Mutations in a minibinder against a periplasmic heavy metal sensor

The target was a periplasmic heavy metal sensor from Ignavibacteria.

Target sequence: MKKYFLFLIILLTASGVFGQVKEEDKRRPKPWEKIEQLEKAKLIEVLDLDEQTAIKFFSRRKEHQKQMRDLMDSRENMLKELEKNIKEKGTKDGYYTDQVNKILEIEKQMSLAKQNFFKSLNDLFTPEKIAKLTVFEYKFRREIAQSLMGRKRPED

Starting binder sequence: MTEEELEEIVEAIIEVLVASFAASGKDVSLEEVEKALESLSEDELVRLFDFLRLYFEDLEEEQ

A model of the two together, with the target as the first chain:
């Protein structure tokens, strides 16, 4: 059954839960800071980064993450506007088509931003290090997901 | 990653989820969050982590 998946996604994103957390505390939650510091340490080790390269990489990654957040916020605002128009207006197929296409265009921009971020790393990393970064991101997320799945077995 | 490092991350994610629900006015226990996570596939959990990363990694400043 996938009903808990819908509950989690709806409660975390559609209800504005993250917006409320962000307004109440402008800093990251303390537990999340641990995750970020661990990831940075692992990346430095896996990619064999010197100090100057690491500073540049993490600065550019932070900028990229902000760009992605801004695109997500724009997408959310357009979806809210579309929902409002459906509730308050009748049917205007051309208008709805234009709004849906604008939302899909934001999704294309997010994909392009990821490509541009990777291109921006060419002065810092060899193609081999770019590949190692890509594999690390895949494995990091999957190991966490697998550990979350396994938690039900070794409960305390 | 080591098993200890993974356990720290897992506990942090659960704490963040509980706190996020509480901030929205929803009293959700640790057990309820764990049960909800058990119902998700690996791909759904990866997507959940990506959502959390997006929103929390950008929050540290704006002074």
């Amino acid at each position: 059954m996938k009903k808990y998946f819908l509950f989690l996604i709806i409660l975390l994103t559609a209800s504005g839960v993250f917006g409320q957390v962000k307004e109440e505390d402008k800093r990251r939650p303390k537990p999340w800071e641990k995750i970020e510091q661990l990831e940075k340490a692992k990346l430095i080790e896996v990619l064999d980064l010197d100090e100057q390269t690491a500073i540049k990489f993490f600065s550019r990654r932070k900028e990229h993450q902000k760009q992605m957040r801004d695109l997500m916020d724009s997408r959310e605002n357009m979806l809210k506007e579309l929902e409002k128009n459906i509730k308050e207006k009748g049917t205007k197929d051309g208008y709805y088509t234009d709004q849906v296409n604008k939302i899909l265009e934001i999704e294309k921009q997010m994909s392009l931003a990821k490509q541009n971020f990777f291109k921006s790393l060419n002065d810092l990393f060899t193609p081999e290090k770019i590949a190692k970064l890509t594999v690390f991101e895949y494995k990091f997320r999957r190991e966490i997901a697998q550990s979350l799945m396994g938690r039900k077995r070794p409960e305390d | 990653m080591t098993e200890e490092e993974l356990e720290e991350i897992v506990e942090a994610i659960i704490e963040v989820l509980v706190a996020s629900f509480a901030a929205s006015g929803k009293d959700v226990s640790l057990e309820e969050v764990e049960k909800a996570l058990e119902s998700l596939s690996e791909d759904e959990l990866v997507r959940l982590f990506d959502f959390l990363r997006l929103y929390f990694e950008d929050l540290e400043e704006e002074q």

All structures and effects described here were predicted rather than measured, and real binding may differ.

1. V10I+E15R+K26G sharply decreased predicted affinity relative to the starting design. In the binder's first helix, V10 had rested against target S147, L148 and R151, while E15 only grazed target P31; loop residue K26 had no steady partner. The variant could not be placed reliably, so its contacts offered no explanation.

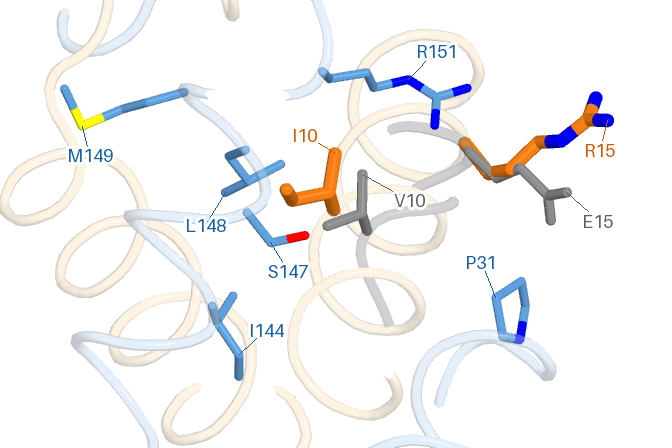
V10I and E15R overlaid on the earlier pose near target P31, L148 and R151, with old side chains gray, new ones orange and target residues blue. These views use one predicted model apiece and draw its polar contacts as dashes; only those that persist from model to model count as bonds in the text.

2. V16A+L17A+D58E gave a large predicted loss. Binder V16 had brushed target P29, P31 and W32, and loop residue D58 had formed a salt bridge with target R69. No dependable complex emerged. The alanines may have stripped useful nonpolar bulk from the first helix, or the longer glutamate may have fitted poorly.

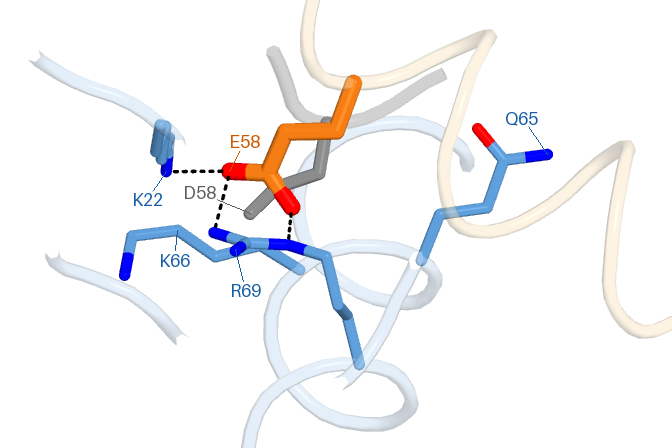
D58E beside target K66 and R69.

3. With L37Y+E38D+S39D, computed binding went down steeply. All the new side chains in the second helix found partners: Y37 lay against target L148, D38 stayed with target K152, and D39 reached target K3. Binder L59 left target K22, but the contacts did not account for so large a drop.

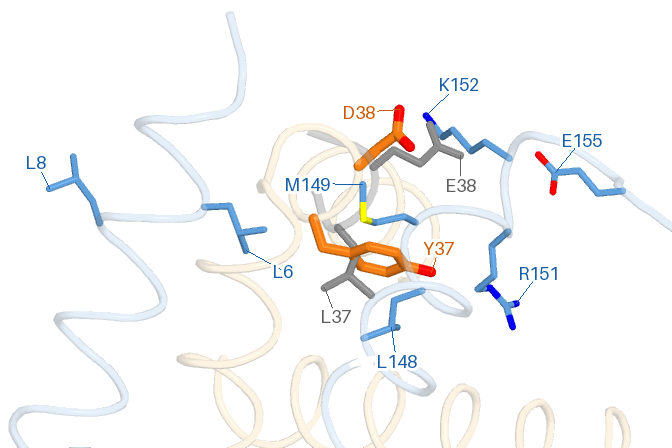
L37Y and E38D near target L148, K152 and E155.

4. F21A+E38K+S39K left predicted affinity about the same, and the starting design was retained. Lysine at binder position 38 removed a like-charge pairing with target E155 but only skimmed the surface around target K152. Binder positions 21 and 39 had no steady contacts before or after.

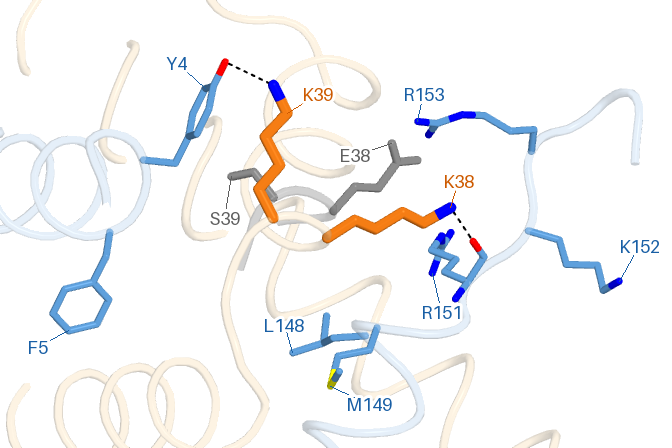
E38K and S39K near target M149, K152 and R153.

5. For E5D+I9L+E34R, predicted affinity was much lower. Binder I9 had nestled among target I35, L38, F140 and I144, while binder E5 and E34 formed salt bridges with target K42 and R151, respectively. The new pose was uncertain. A shortened acid, altered branching in a hydrophobic patch, or a positive charge facing arginine could each have contributed.

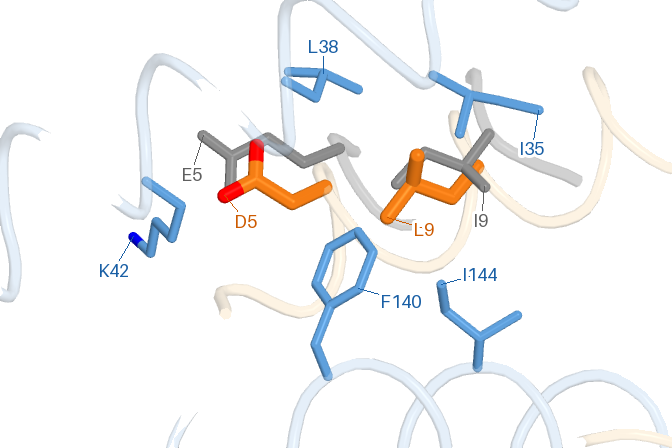
I9L and E5D with target I35, L38, K42 and I144.

6. M1N+E15D+L52M brought a large predicted loss. Binder M1 had leaned on target F140 and E143, with a backbone hydrogen bond to the latter; asparagine kept none of this. Binder M52 preserved the contacts with target F18 and W32, and D15 stayed peripheral. The released N-terminus was a plausible cause, though binder V10 also lost target R151.

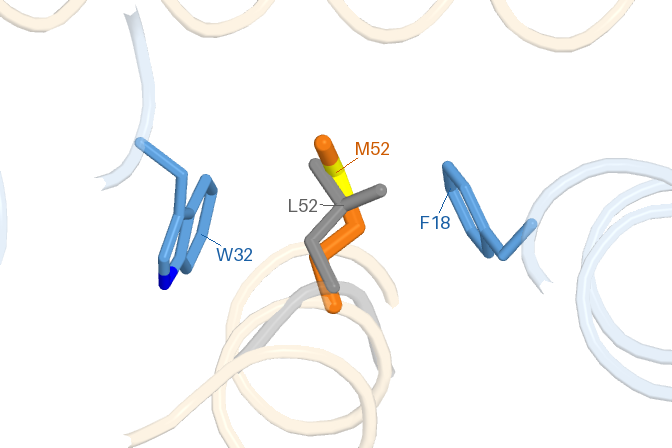
L52M against target F18 and W32.

7. After I9V+F49V+E60Q, computed binding went far down. Binder position 9 lost target L38 and F140, and position 49, in the third helix, lost target W32, I35 and F140. The valines were probably too small for this hydrophobic surface, and a new hydrogen bond from binder Q60 to the backbone of target K26 did not compensate.

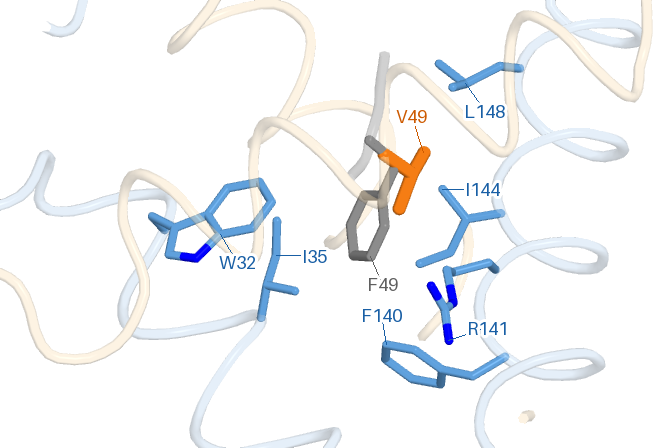
F49V among target W32, I35, F140 and I144.

8. E38S+Y55H+E57D increased predicted affinity, and the variant became the best design so far. In the binder's C-terminal tail, D57 gained a hydrogen bond to target W32 despite remaining near the acidic target E36. Binder position 55 traded target F18 and R69 for M72, and binder D58 exchanged its salt bridge to target R69 for contacts with target R28 and E36. Binder S38 ended the charge conflict with target E155, although lysine had done so without net benefit. The shorter acid at 57 may have helped, but no mutation was tested alone.

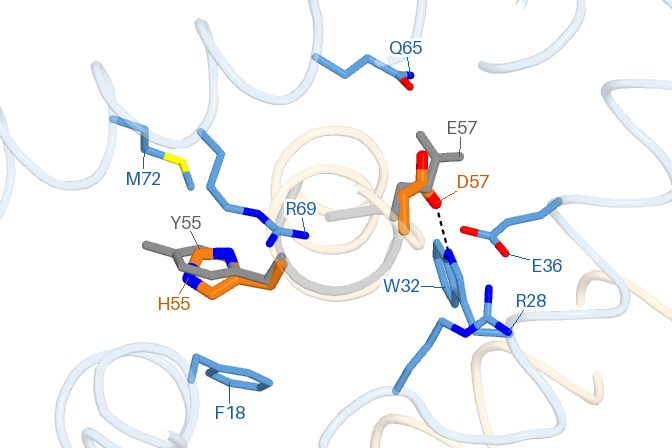
E57D and Y55H with target W32, E36, R69 and M72.

9. Adding A23M+F51V+L59S to that design greatly decreased predicted affinity. Binder F51 had by then settled against target F18, and L59 lay along target Q65, K66 and R69; binder A23 had no steady partner. Smaller side chains may have given up that packing, though the variant's placement was too uncertain to tell.

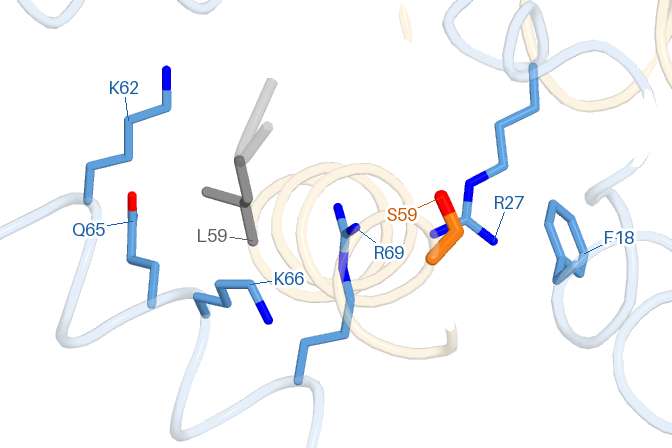
L59S overlaid on the earlier pose near target Q65, K66 and R69.

10. S38A+L52A+R53Y produced a large predicted loss. In the third helix, L52 had covered target W32, and R53 had formed salt bridges with target E39 and E137. No trustworthy pose resulted. Alanine offers little surface to a tryptophan and tyrosine lacks arginine's charge, so either could have mattered.

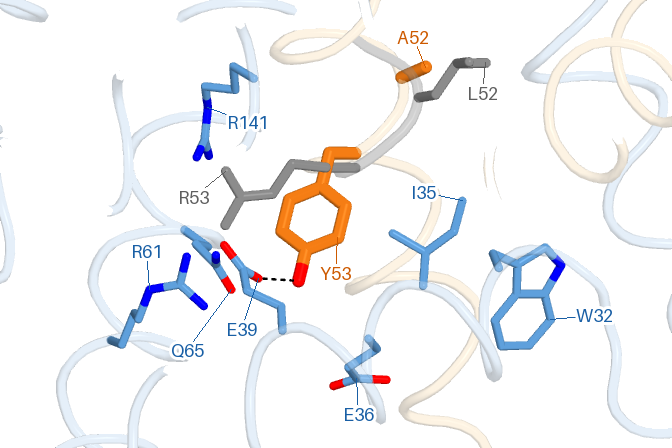
R53Y and L52A near target W32 and E39.

11. Predicted affinity was far lower with L17Q+D43W+D57E. Binder W43 found nothing to replace the salt bridge to target R142, and E57 lost the hydrogen bond to target W32, again suggesting that aspartate fitted better there. Binder Q17 met target I10, but the whole binder also shifted, blurring the individual effects.

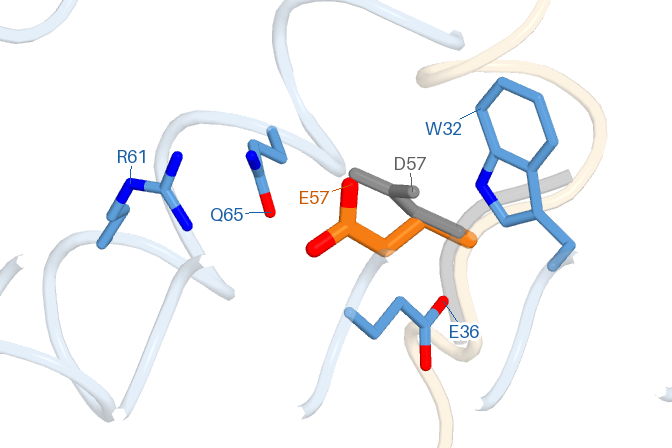
D57E beside target W32, E36 and Q65.

12. I13A+E44Q+E61Q sent computed binding sharply down. Binder I13 had sat against target I35 and L148, while binder E44 touched target F5 and binder E61 scarcely reached target K62. The variant had no reliable orientation. A gap in the hydrophobic face at position 13 was a reasonable but unconfirmed explanation.

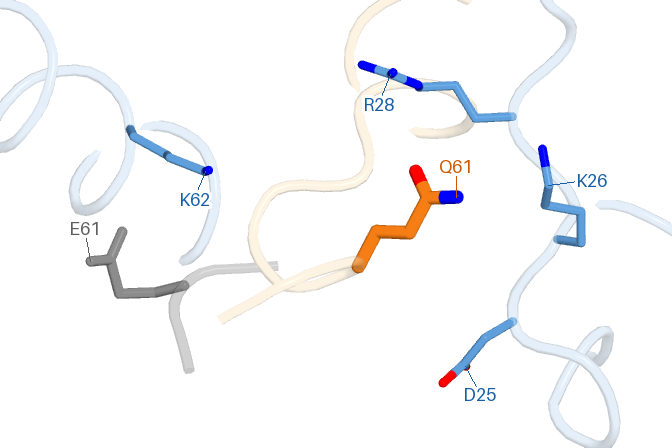
E61Q overlaid on the earlier pose near target R28 and K62.

13. With I13Y+E15I+R53Y, predicted affinity decreased. Binder Y13 contacted target I144 in place of L148, and binder I15 remained on target P31. At binder position 53, tyrosine packed broadly and hydrogen-bonded to target E39, but the salt bridges were gone. The binder moved, perhaps to accommodate the rings, and its M1 lost the hydrogen bond to target E143.

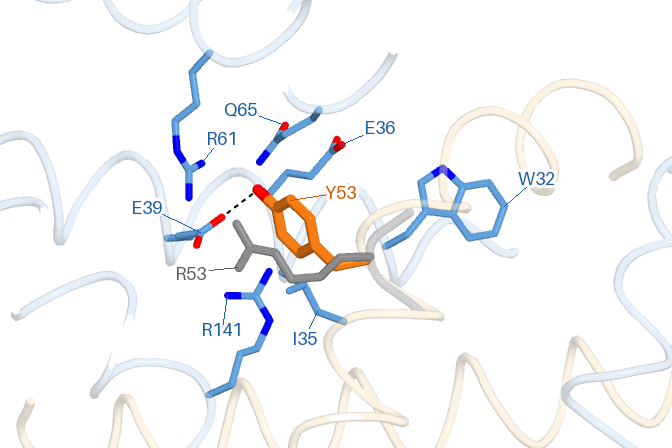
R53Y among target E36, E39, Q65 and R141.

14. L45V+F56K+L59M led to a predicted loss. Binder V45 kept leucine's partners. Binder K56 stayed on target W32 and gained a salt bridge with target E36, but gave up target F18 and P29. The pose shifted, with binder M59 turning to target F18. The new ion pair may have been a poor substitute for nonpolar packing.

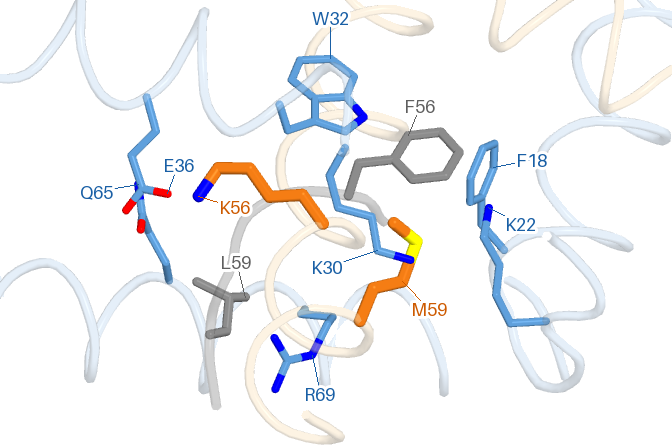
F56K and L59M near target F18, W32 and E36.

15. For A12I+E15V+E60P, computed binding went down heavily. Binder A12 had fitted against target P31 and I35, with binder E15 also on that proline, and binder E60 had made a backbone hydrogen bond to target K62. Crowding at position 12 or a proline-constrained tail could have been responsible, but no credible pose was available to check.

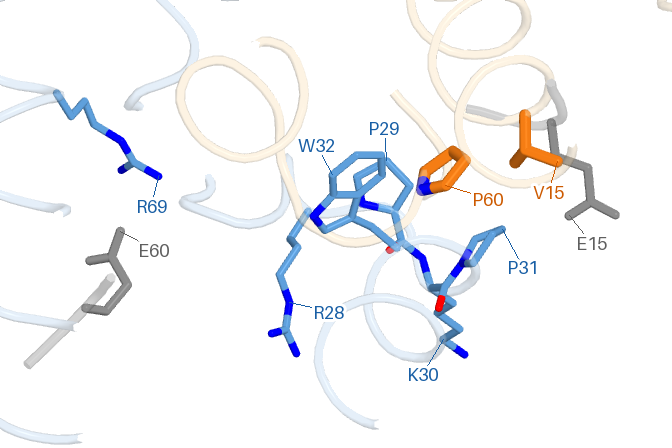
E60P and E15V overlaid on the earlier pose near target R28, P31 and R69.

16. V16I+L45A+F56L yielded a predicted gain and was kept. Binder I16 reached target W32 as well as P29, and binder L56 held both while releasing target F18. Binder A45 retained target A145 and M149 but lost L148, which binder L37 now contacted. Binder I13 also joined the cluster on target W32. Closer aliphatic packing around this tryptophan would fit the earlier losses with A16 and K56, although the mutations were never separated.

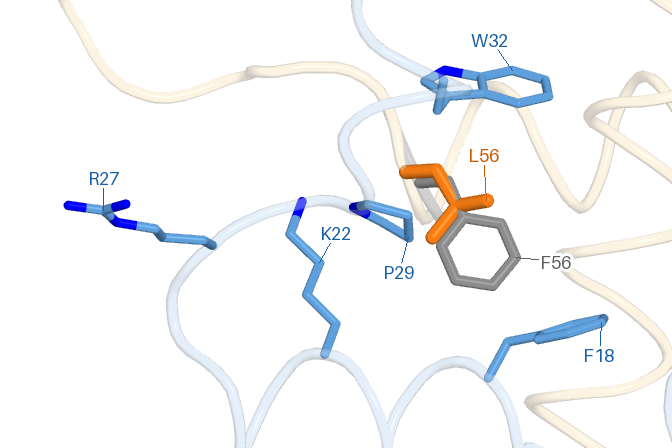
F56L with target F18, P29 and W32.

The best design overall carried V16I+E38S+L45A+Y55H+F56L+E57D, from rounds 8 and 16, and its predicted affinity was far higher than that of the starting design.

Final binder sequence: MTEEELEEIVEAIIEILVASFAASGKDVSLEEVEKALSSLSEDEAVRLFDFLRLHLDDLEEEQ

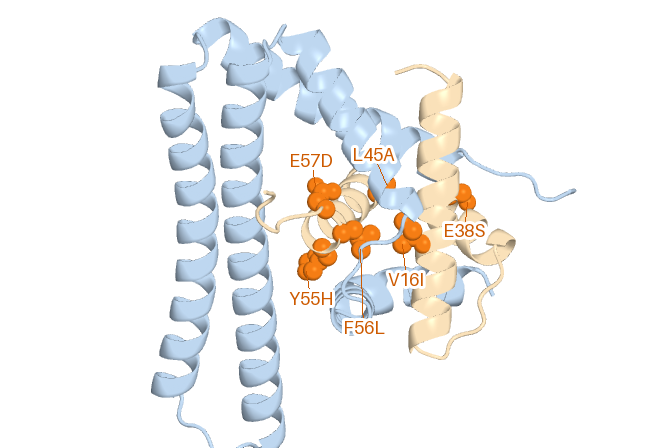
The final complex, with the target pale blue, the binder pale orange and side chains that differ from the start as orange spheres.

The predictions favored a hydrophobic face shared by the binder's first and third helices, although grouped mutations made each positional preference an inference. Binder I9, V10, I13 and F49 covered the surface formed by target W32, I35, L38, F140, I144 and L148, flanked by binder M1 and a small A12. Around target P29 and W32, medium-sized aliphatic side chains were preferred: isoleucine at binder position 16 and leucine at 52 and 56. Small residues sufficed at 38 and 45.

Around this face, the favored design paired binder E5 with target K42, binder E42 and D50 with target R142 and R141, and binder R53 with target E39. Binder H55 and D57 hydrogen-bonded to target D73 and W32, respectively. The changes to avoid, judging by the predicted losses they accompanied, were shrinking binder positions 9, 13, 16, 49, 51 or 52, enlarging 12 or 13, making 1 or 56 polar, removing the charge at 43 or 53, and lengthening the acid at 57.